# Designing a minibinder for YigZ, one mutant at a time

A glycine, with no side chain to cover its backbone, sits near the start of a helix on the IMPACT family member YigZ from the Terrabacteria group. This helix, a neighbouring one and nearby loops form the site for a 79-residue minibinder.

Target: MSYVVDKSYINEIVVEKSRFIALLHPLSSETAFDEYLAEAKKTYKDARHYTYAFRYRNLERASDDGEPQNTAGLPLLNLLKNHDLVNTAVIVVRYFGGKKLGAGRLLRTYVDAGNRVINEAKKFLEVPAFKYEIVVPISDFERTRHYLEKDGFIIDDADFSSLDVKVCVRASKEVSEAFENRYNVVSKSEAVMLKECSDEGN

Starting binder: QSDFEKMFNREILEKYDDPMLKVYYNNFLIFLEIAKKYEENPTEDYDNEPFNRRIAKKILKLMREIMDERGLEYKEPEE

Co-folded model of the target and the binder:
Amino acid sequence: MSYVVDKSYINEIVVEKSRFIALLHPLSSETAFDEYLAEAKKTYKDARHYTYAFRYRNLERASDDGEPQNTAGLPLLNLLKNHDLVNTAVIVVRYFGGKKLGAGRLLRTYVDAGNRVINEAKKFLEVPAFKYEIVVPISDFERTRHYLEKDGFIIDDADFSSLDVKVCVRASKEVSEAFENRYNVVSKSEAVMLKECSDEGN
Amino acid sequence: QSDFEKMFNREILEKYDDPMLKVYYNNFLIFLEIAKKYEENPTEDYDNEPFNRRIAKKILKLMREIMDERGLEYKEPEE
């Protein structure tokens, strides 16, 4: 089973006065990683190292960013794999504390930093869902929204025009013919929804 | 004594709980494979790394001894 996270997490540890700031991010695209890395460099300026690993679909990347070879990036990638995390990035920012750490200690520290932030995160499964675009009169929108939310639909977007509103919704099950007759369904497509994994569920 | 041997000696390894011991075991399995591939096809980009095949095997053996004592299952390295 492969899991994802729904939001970003942060954790920090200090080892021999060096600060290791671990950032965990969901990835909606490969370019999302570049944005998170740039944001980390902007938020945590002048750090010695911006190490990372990510998995996005079948793509895997890792970087030691100037740490000794294979002490940070690859261990972080393996950590993502051991937790069965996909479409997820971990970035560990290090501020040097004045003492050199040996490569063995660095390995332990990067794994510990990454493991802590991953263990704080709620994990989700991506489950199949259906996406619909429906068009309703503006006068009916609030009643339609209320009904759909009570019936378990997720409202992703509402785009208002002069007389109508186009509502983008997701459902866990395919809608009935009666639903399609009642509402002007103008688009159907496949989508996903997130299902939280309980602590008891492994 | 390398820093790896200092940081992953038996006393230290015995203090890890089962999930963390398995995490490190999997890391050293990967490092062993990297070291083997380097020995078979050396490149300039992979010299002077902080661990080698002998050190990886030593640490993996210590971890297997501990996992055996705990009744844990694990993959054997390919050899």

Every structure and outcome here reflects a computational view of the interface, and none is a laboratory measurement. Each mutant is made from, and compared with, the best design so far, called the incumbent. Substitutions always refer to the binder.

## D3H

Does D3H weaken or strengthen association with the target?

Prediction: It weakens it greatly.

Asp3, in the binder's first helix, rests against target Gly102 and hydrogen-bonds to the backbone of Ala103, Gly104 and Arg105. Histidine bonds to the backbone of Leu101 and Arg105 instead. Aspartate probably fits better because a helix's first turn exposes NH groups that suit a small, negative side chain.

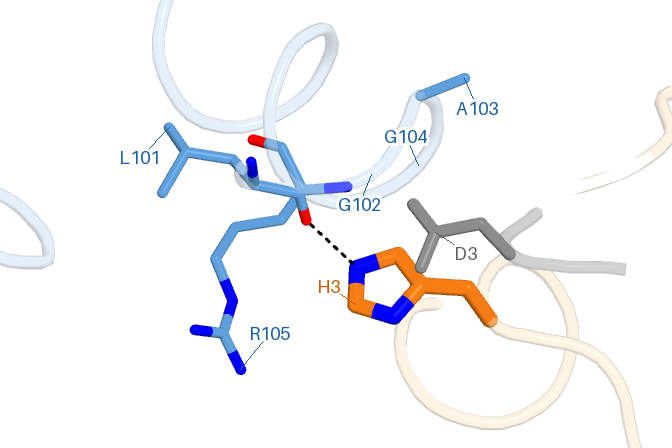
D3H beside target residues Leu101 to Arg105, with the old side chain gray, the new one orange and the target's residues blue. Each close-up shows one of several predicted models, with close polar atoms joined by dashes; only those that persist from model to model count as bonds in the text.

## M20Q

Is M20Q likely to hurt the interaction?

Prediction: Yes, it likely hurts it badly.

Met20, in the binder's third helix, lies against target Asn115. Glutamine is similar in size but polar, and the mutant cannot be placed reliably on the target. The lone original contact hardly explains so large a loss.

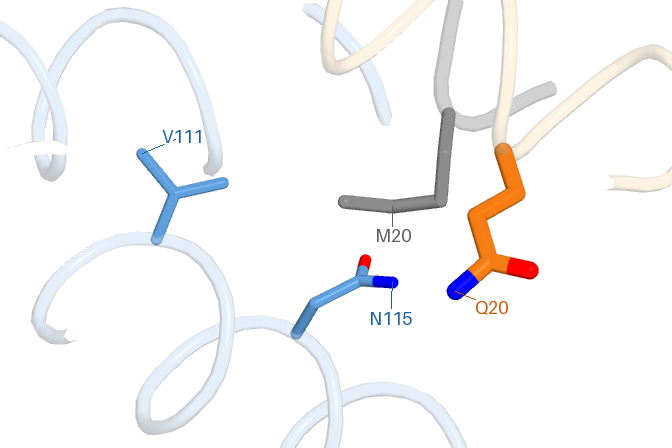
M20Q with target Val111 and Asn115.

## D3E

Should we expect D3E to leave binding intact, or change it?

Prediction: Change it, for the worse.

Glutamate keeps the charge and the hydrogen bonds to the target backbone at Gly104 and Arg105, but loses the one to Ala103. Its extra carbon may put the carboxylate out of register with the helix end.

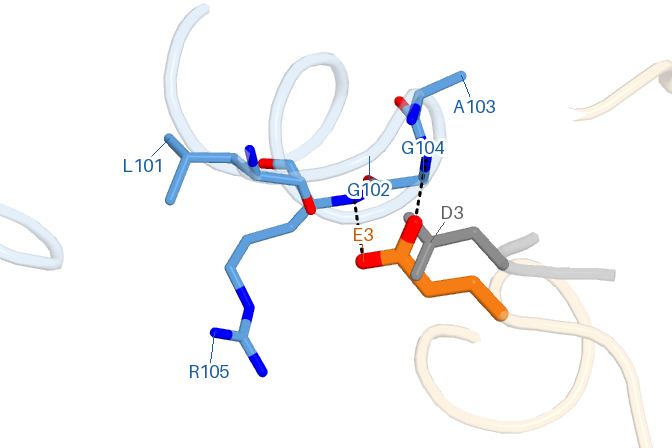
D3E beside target residues Leu101 to Arg105.

## F28R

Is F28R bad news for binding?

Prediction: Yes, very bad news.

Phe28, in the binder's third helix, touches target Leu107. With arginine, no dependable binding arrangement emerges, plausibly because a charge is costly to bury against leucine.

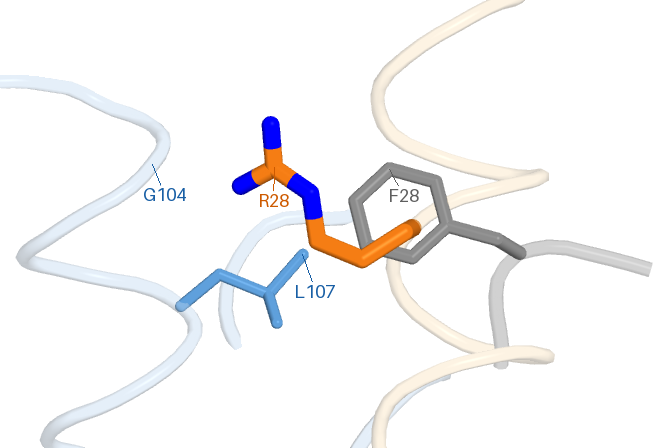
F28R with target Gly104 and Leu107.

## D3P and F4Y

If only mutants that improve binding are worth keeping, does D3P with F4Y qualify?

Prediction: It doesn't; binding drops sharply.

In the incumbent, Asp3 bonds to the target backbone while Phe4 covers target Ala103 and Gly104. The mutant's placement is uncertain. Proline's side chain cannot hydrogen-bond and tyrosine adds a hydroxyl to accommodate, so either could be responsible.

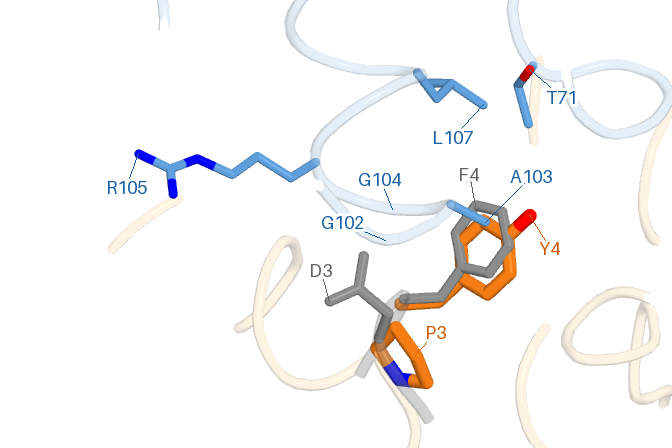
D3P and F4Y with target Thr71, Gly102 to Arg105, and Leu107.

## F4L

Can F4L be regarded as beneficial for engaging the target?

Prediction: No, it is inconsequential.

Leucine in the binder's first helix keeps contact with target Gly104 but gives up Ala103, while binder Asn48 gains contact with target Pro68. A smaller hydrophobic residue seems adequate here. The starting design remains the incumbent.

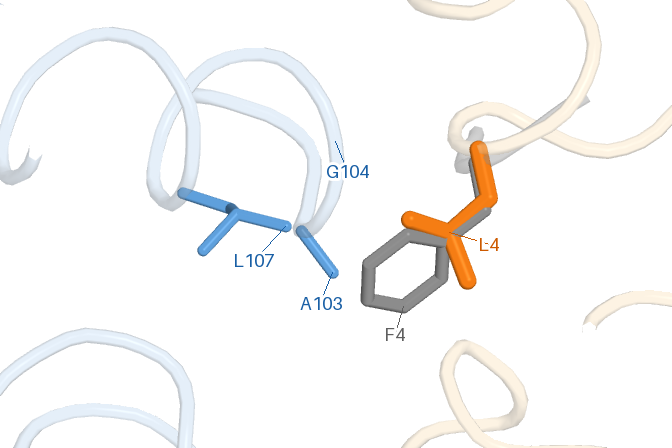
F4L with target Ala103, Gly104 and Leu107.

## F31D

Does F31D weaken or strengthen the association?

Prediction: It weakens it severely.

Phe31, in the binder's third helix, nestles against target Asn70, Leu74 and Leu107. Aspartate leaves the binder without a convincing position, probably because a short, charged side chain cannot replace a ring against leucines.

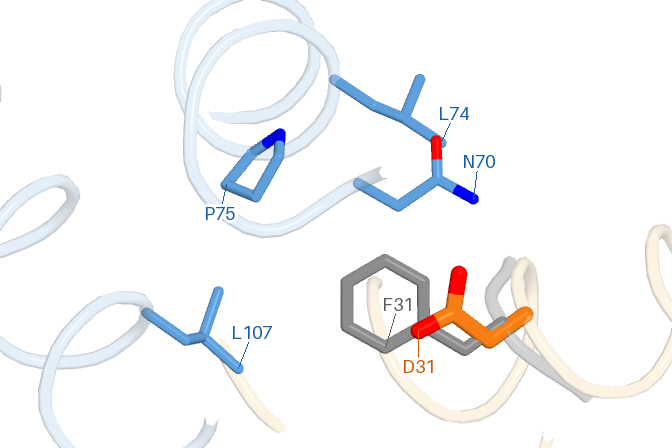
F31D, laid onto the earlier design's pose, with target Asn70, Leu74, Pro75 and Leu107.

## I12D and K22H

Are I12D and K22H together likely to hurt the interaction?

Prediction: No, they should actually help.

Ile12, in the binder's second helix, only grazes target Arg108, whereas aspartate forms a salt bridge with it. In the third helix, His22 brushes target Asn82 just as lysine does. The new charge pair is the likelier explanation, but neither substitution is tested alone. Both pass into the new incumbent.

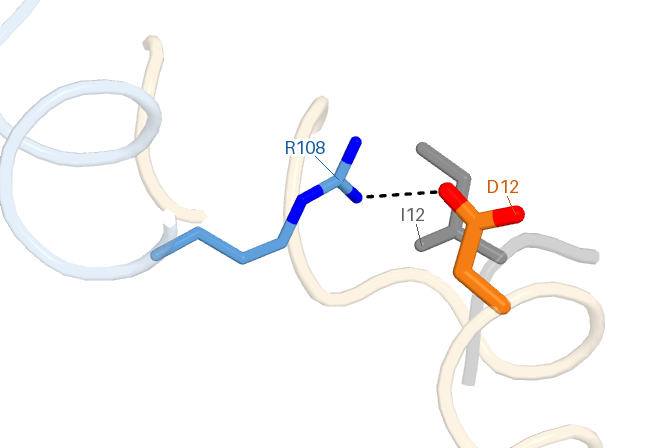
I12D with target Arg108.

## Y24Q and F31S

Should we expect Y24Q with F31S to leave binding intact, or change it?

Prediction: Change it, much for the worse.

Tyr24, in the binder's third helix, leans on target Arg108 and Val111 and hydrogen-bonds to the Arg108 backbone. Binder Phe31 meets target Asn70 and Leu107. With smaller polar residues at both positions, no trustworthy complex appears. Lost aromatic packing is a plausible cause, though each substitution's share is unknown.

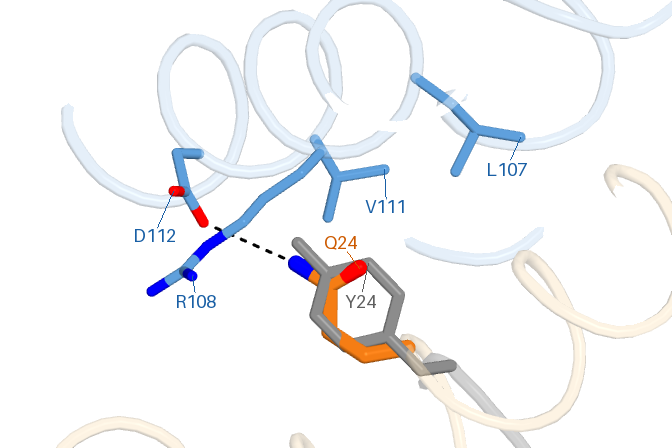
Y24Q with target Leu107, Arg108, Val111 and Asp112.

## D3F and F31M

Is D3F with F31M bad news for binding?

Prediction: Yes, the loss is large.

Phenylalanine lacks the carboxylate that binder Asp3 offers the target backbone, and flexible methionine replaces the flat ring against target Asn70 and Leu107. The mutant has no well-defined placement, and the two effects cannot be separated.

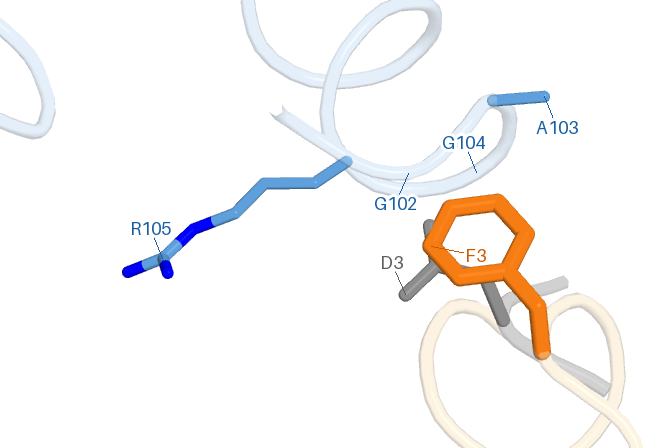
D3F, laid onto the earlier design's pose, with target Gly102 to Arg105.

## M20T and Y24K

Does M20T with Y24K qualify as an improvement in binding?

Prediction: It doesn't; binding falls steeply.

Threonine shortens the side chain that reaches target Asn115, and lysine puts a positive charge where tyrosine meets target Arg108 and Val111. Lost packing or charge repulsion could contribute, but the modelled complex is too uncertain to tell.

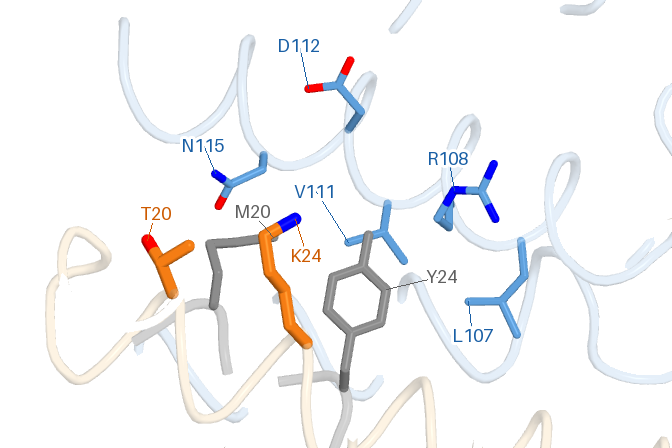
M20T and Y24K with target Leu107, Arg108, Val111, Asp112 and Asn115.

## P19I

Can P19I be regarded as beneficial for engaging the target?

Prediction: Yes, it is beneficial.

Pro19, early in the binder's third helix, scarcely reaches target Asn82. Isoleucine settles against both Asn82 and His83, suggesting that its larger hydrophobic side chain covers otherwise unused surface. Binder Met20 also gains contact with target Val111, while binder Phe4 loses target Leu107. P19I joins the incumbent.

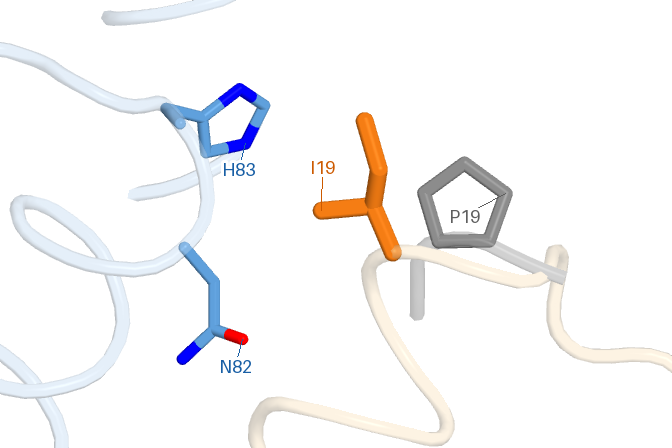
P19I with target Asn82 and His83.

## N27T

Does N27T weaken or strengthen the association?

Prediction: It strengthens it.

Asn27, in the binder's third helix, sits against target Pro75 and Asn78 and hydrogen-bonds to the latter. Threonine retains only the hydrogen bond, so the contacts do not explain the gain, although a more compact polar residue may fit more easily. N27T is carried forward.

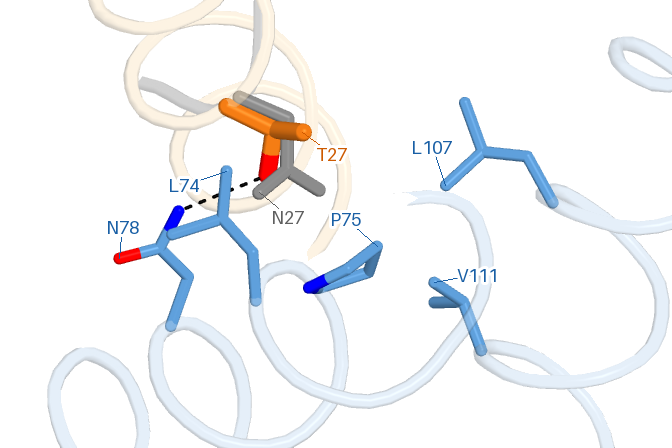
N27T with target Leu74, Pro75, Asn78, Leu107 and Val111.

## M7Q

Is M7Q likely to hurt the interaction?

Prediction: No, it probably stays about the same.

Like Met7 in the binder's first helix, glutamine contacts target Gly104, Arg105 and Arg108, with a backbone hydrogen bond to Arg108. It adds another bond to that arginine, but binder Phe8 and Phe28 lose target Leu107, and binder Tyr46 loses target Gln69. These changes may cancel out. Met7 stays.

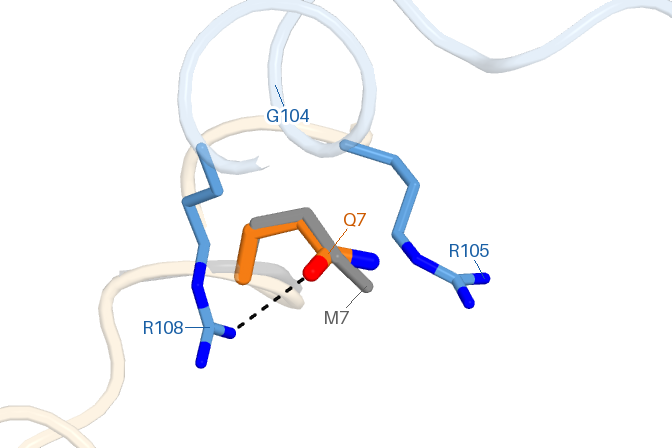
M7Q with target Gly104, Arg105 and Arg108.

## D3I

Should we expect D3I to leave binding intact, or change it?

Prediction: Change it, for the worse.

Isoleucine makes none of aspartate's hydrogen bonds and only skims target Gly104. Binder Phe8 also loses Gly104, and binder Tyr46 loses target Gln69. This again suggests a preference for a short carboxylate, though the contacts do not explain why histidine, in an earlier background, costs more.

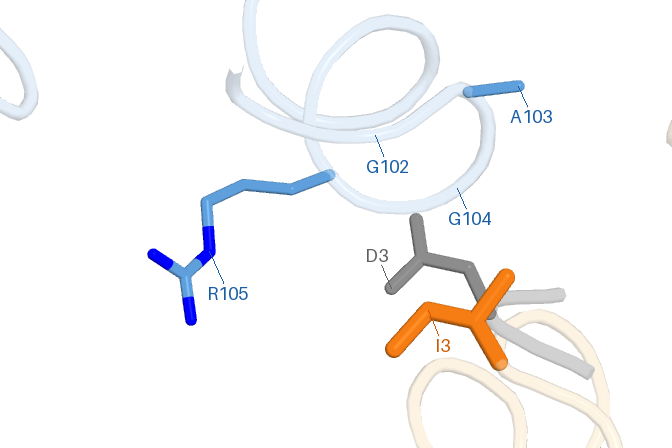
D3I with target Gly102 to Arg105.

## I34T

Is I34T bad news for binding?

Prediction: No, neither good nor bad.

Ile34, in the binder's third helix, makes glancing contact with target Asn70, and threonine is similarly marginal beside Gln69 and Asn70. Binder Val23 and Tyr24 gain target Val111 and Leu107 respectively, while binder Asn26 loses its hydrogen bond to target Asn82. The position appears peripheral, and the incumbent is unchanged.

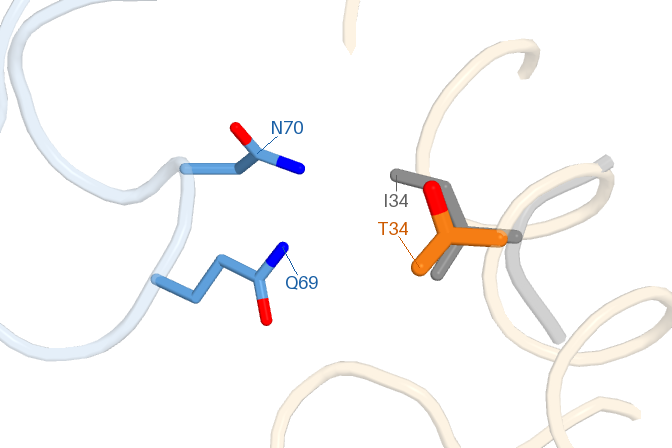
I34T with target Gln69 and Asn70.

## I19A

On a budget that covers only improved binders, does I19A qualify?

Prediction: It doesn't; binding goes down.

Alanine gives up isoleucine's contacts with target Asn82 and His83 and finds no lasting replacement. Binder Val23 also loses target Asn78. Together with the proline comparison, this suggests that reach matters at position 19. Ile19 stays.

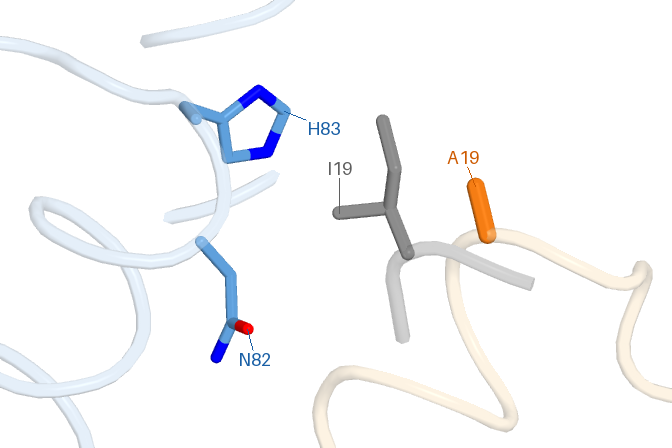
I19A with target Asn82 and His83.

## N48D and E49V

Can N48D with E49V be regarded as beneficial for engaging the target?

Prediction: No, the pair is inconsequential.

Both lie in a binder loop. Position 48 trades a faint contact with target Pro68 for one with Gln69, and position 49 makes no consistent contact either way, which may explain the tolerance. Binder Tyr46 loses target Gln69. Neither substitution is kept.

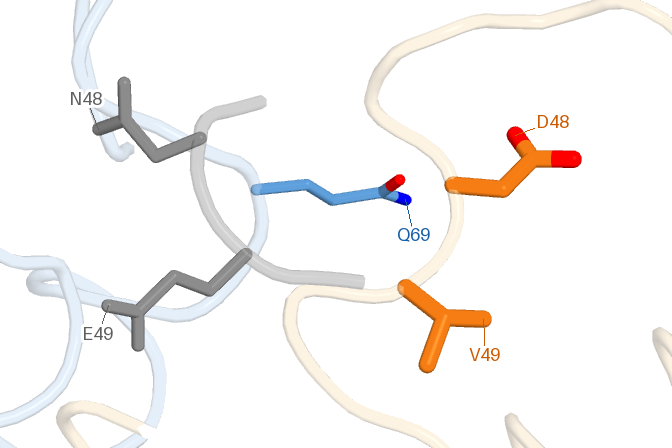
N48D and E49V near target Gln69, with the old binder laid onto the new pose.

## The design with I12D, P19I, K22H and N27T

The last incumbent is the best overall. Its interface is modelled with confidence, and it is predicted to bind far better than the starting design.

Final binder: QSDFEKMFNREDLEKYDDIMLHVYYNTFLIFLEIAKKYEENPTEDYDNEPFNRRIAKKILKLMREIMDERGLEYKEPEE

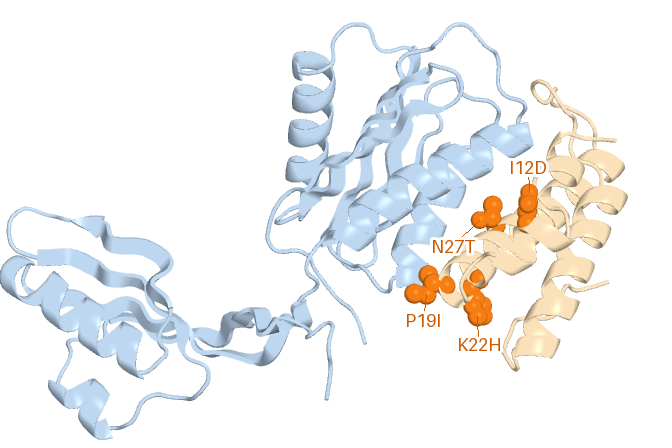
The whole final complex, with the target pale blue, the binder pale orange and the side chains changed by I12D, P19I, K22H and N27T as orange spheres.

## What this target wants from a binder

The predictions favor aspartate at binder position 3, facing the target backbone from Ala103 to Arg105. Histidine, isoleucine and even glutamate fare worse.

They also favor keeping the binder's hydrophobic face: Phe28 and Phe31 against target Leu107, Tyr24 against Arg108 and Val111, and Met20 against Val111 and Asn115. The evidence for Tyr24 comes only from paired substitutions.

Around that face, the preferred design has a bulky hydrophobic residue at 19 for target Asn82 and His83, and threonine at 27 to hydrogen-bond with target Asn78. An acid at 12 pairs with target Arg108, although its benefit is seen only alongside K22H. Binder positions 4, 7, 34, 48 and 49 tolerate the substitutions tried, without gain.

The predictions argue against replacing Asp3, shrinking Ile19, putting polar glutamine at 20, or placing a charge at 28 or 31, where the binder meets the target's leucines.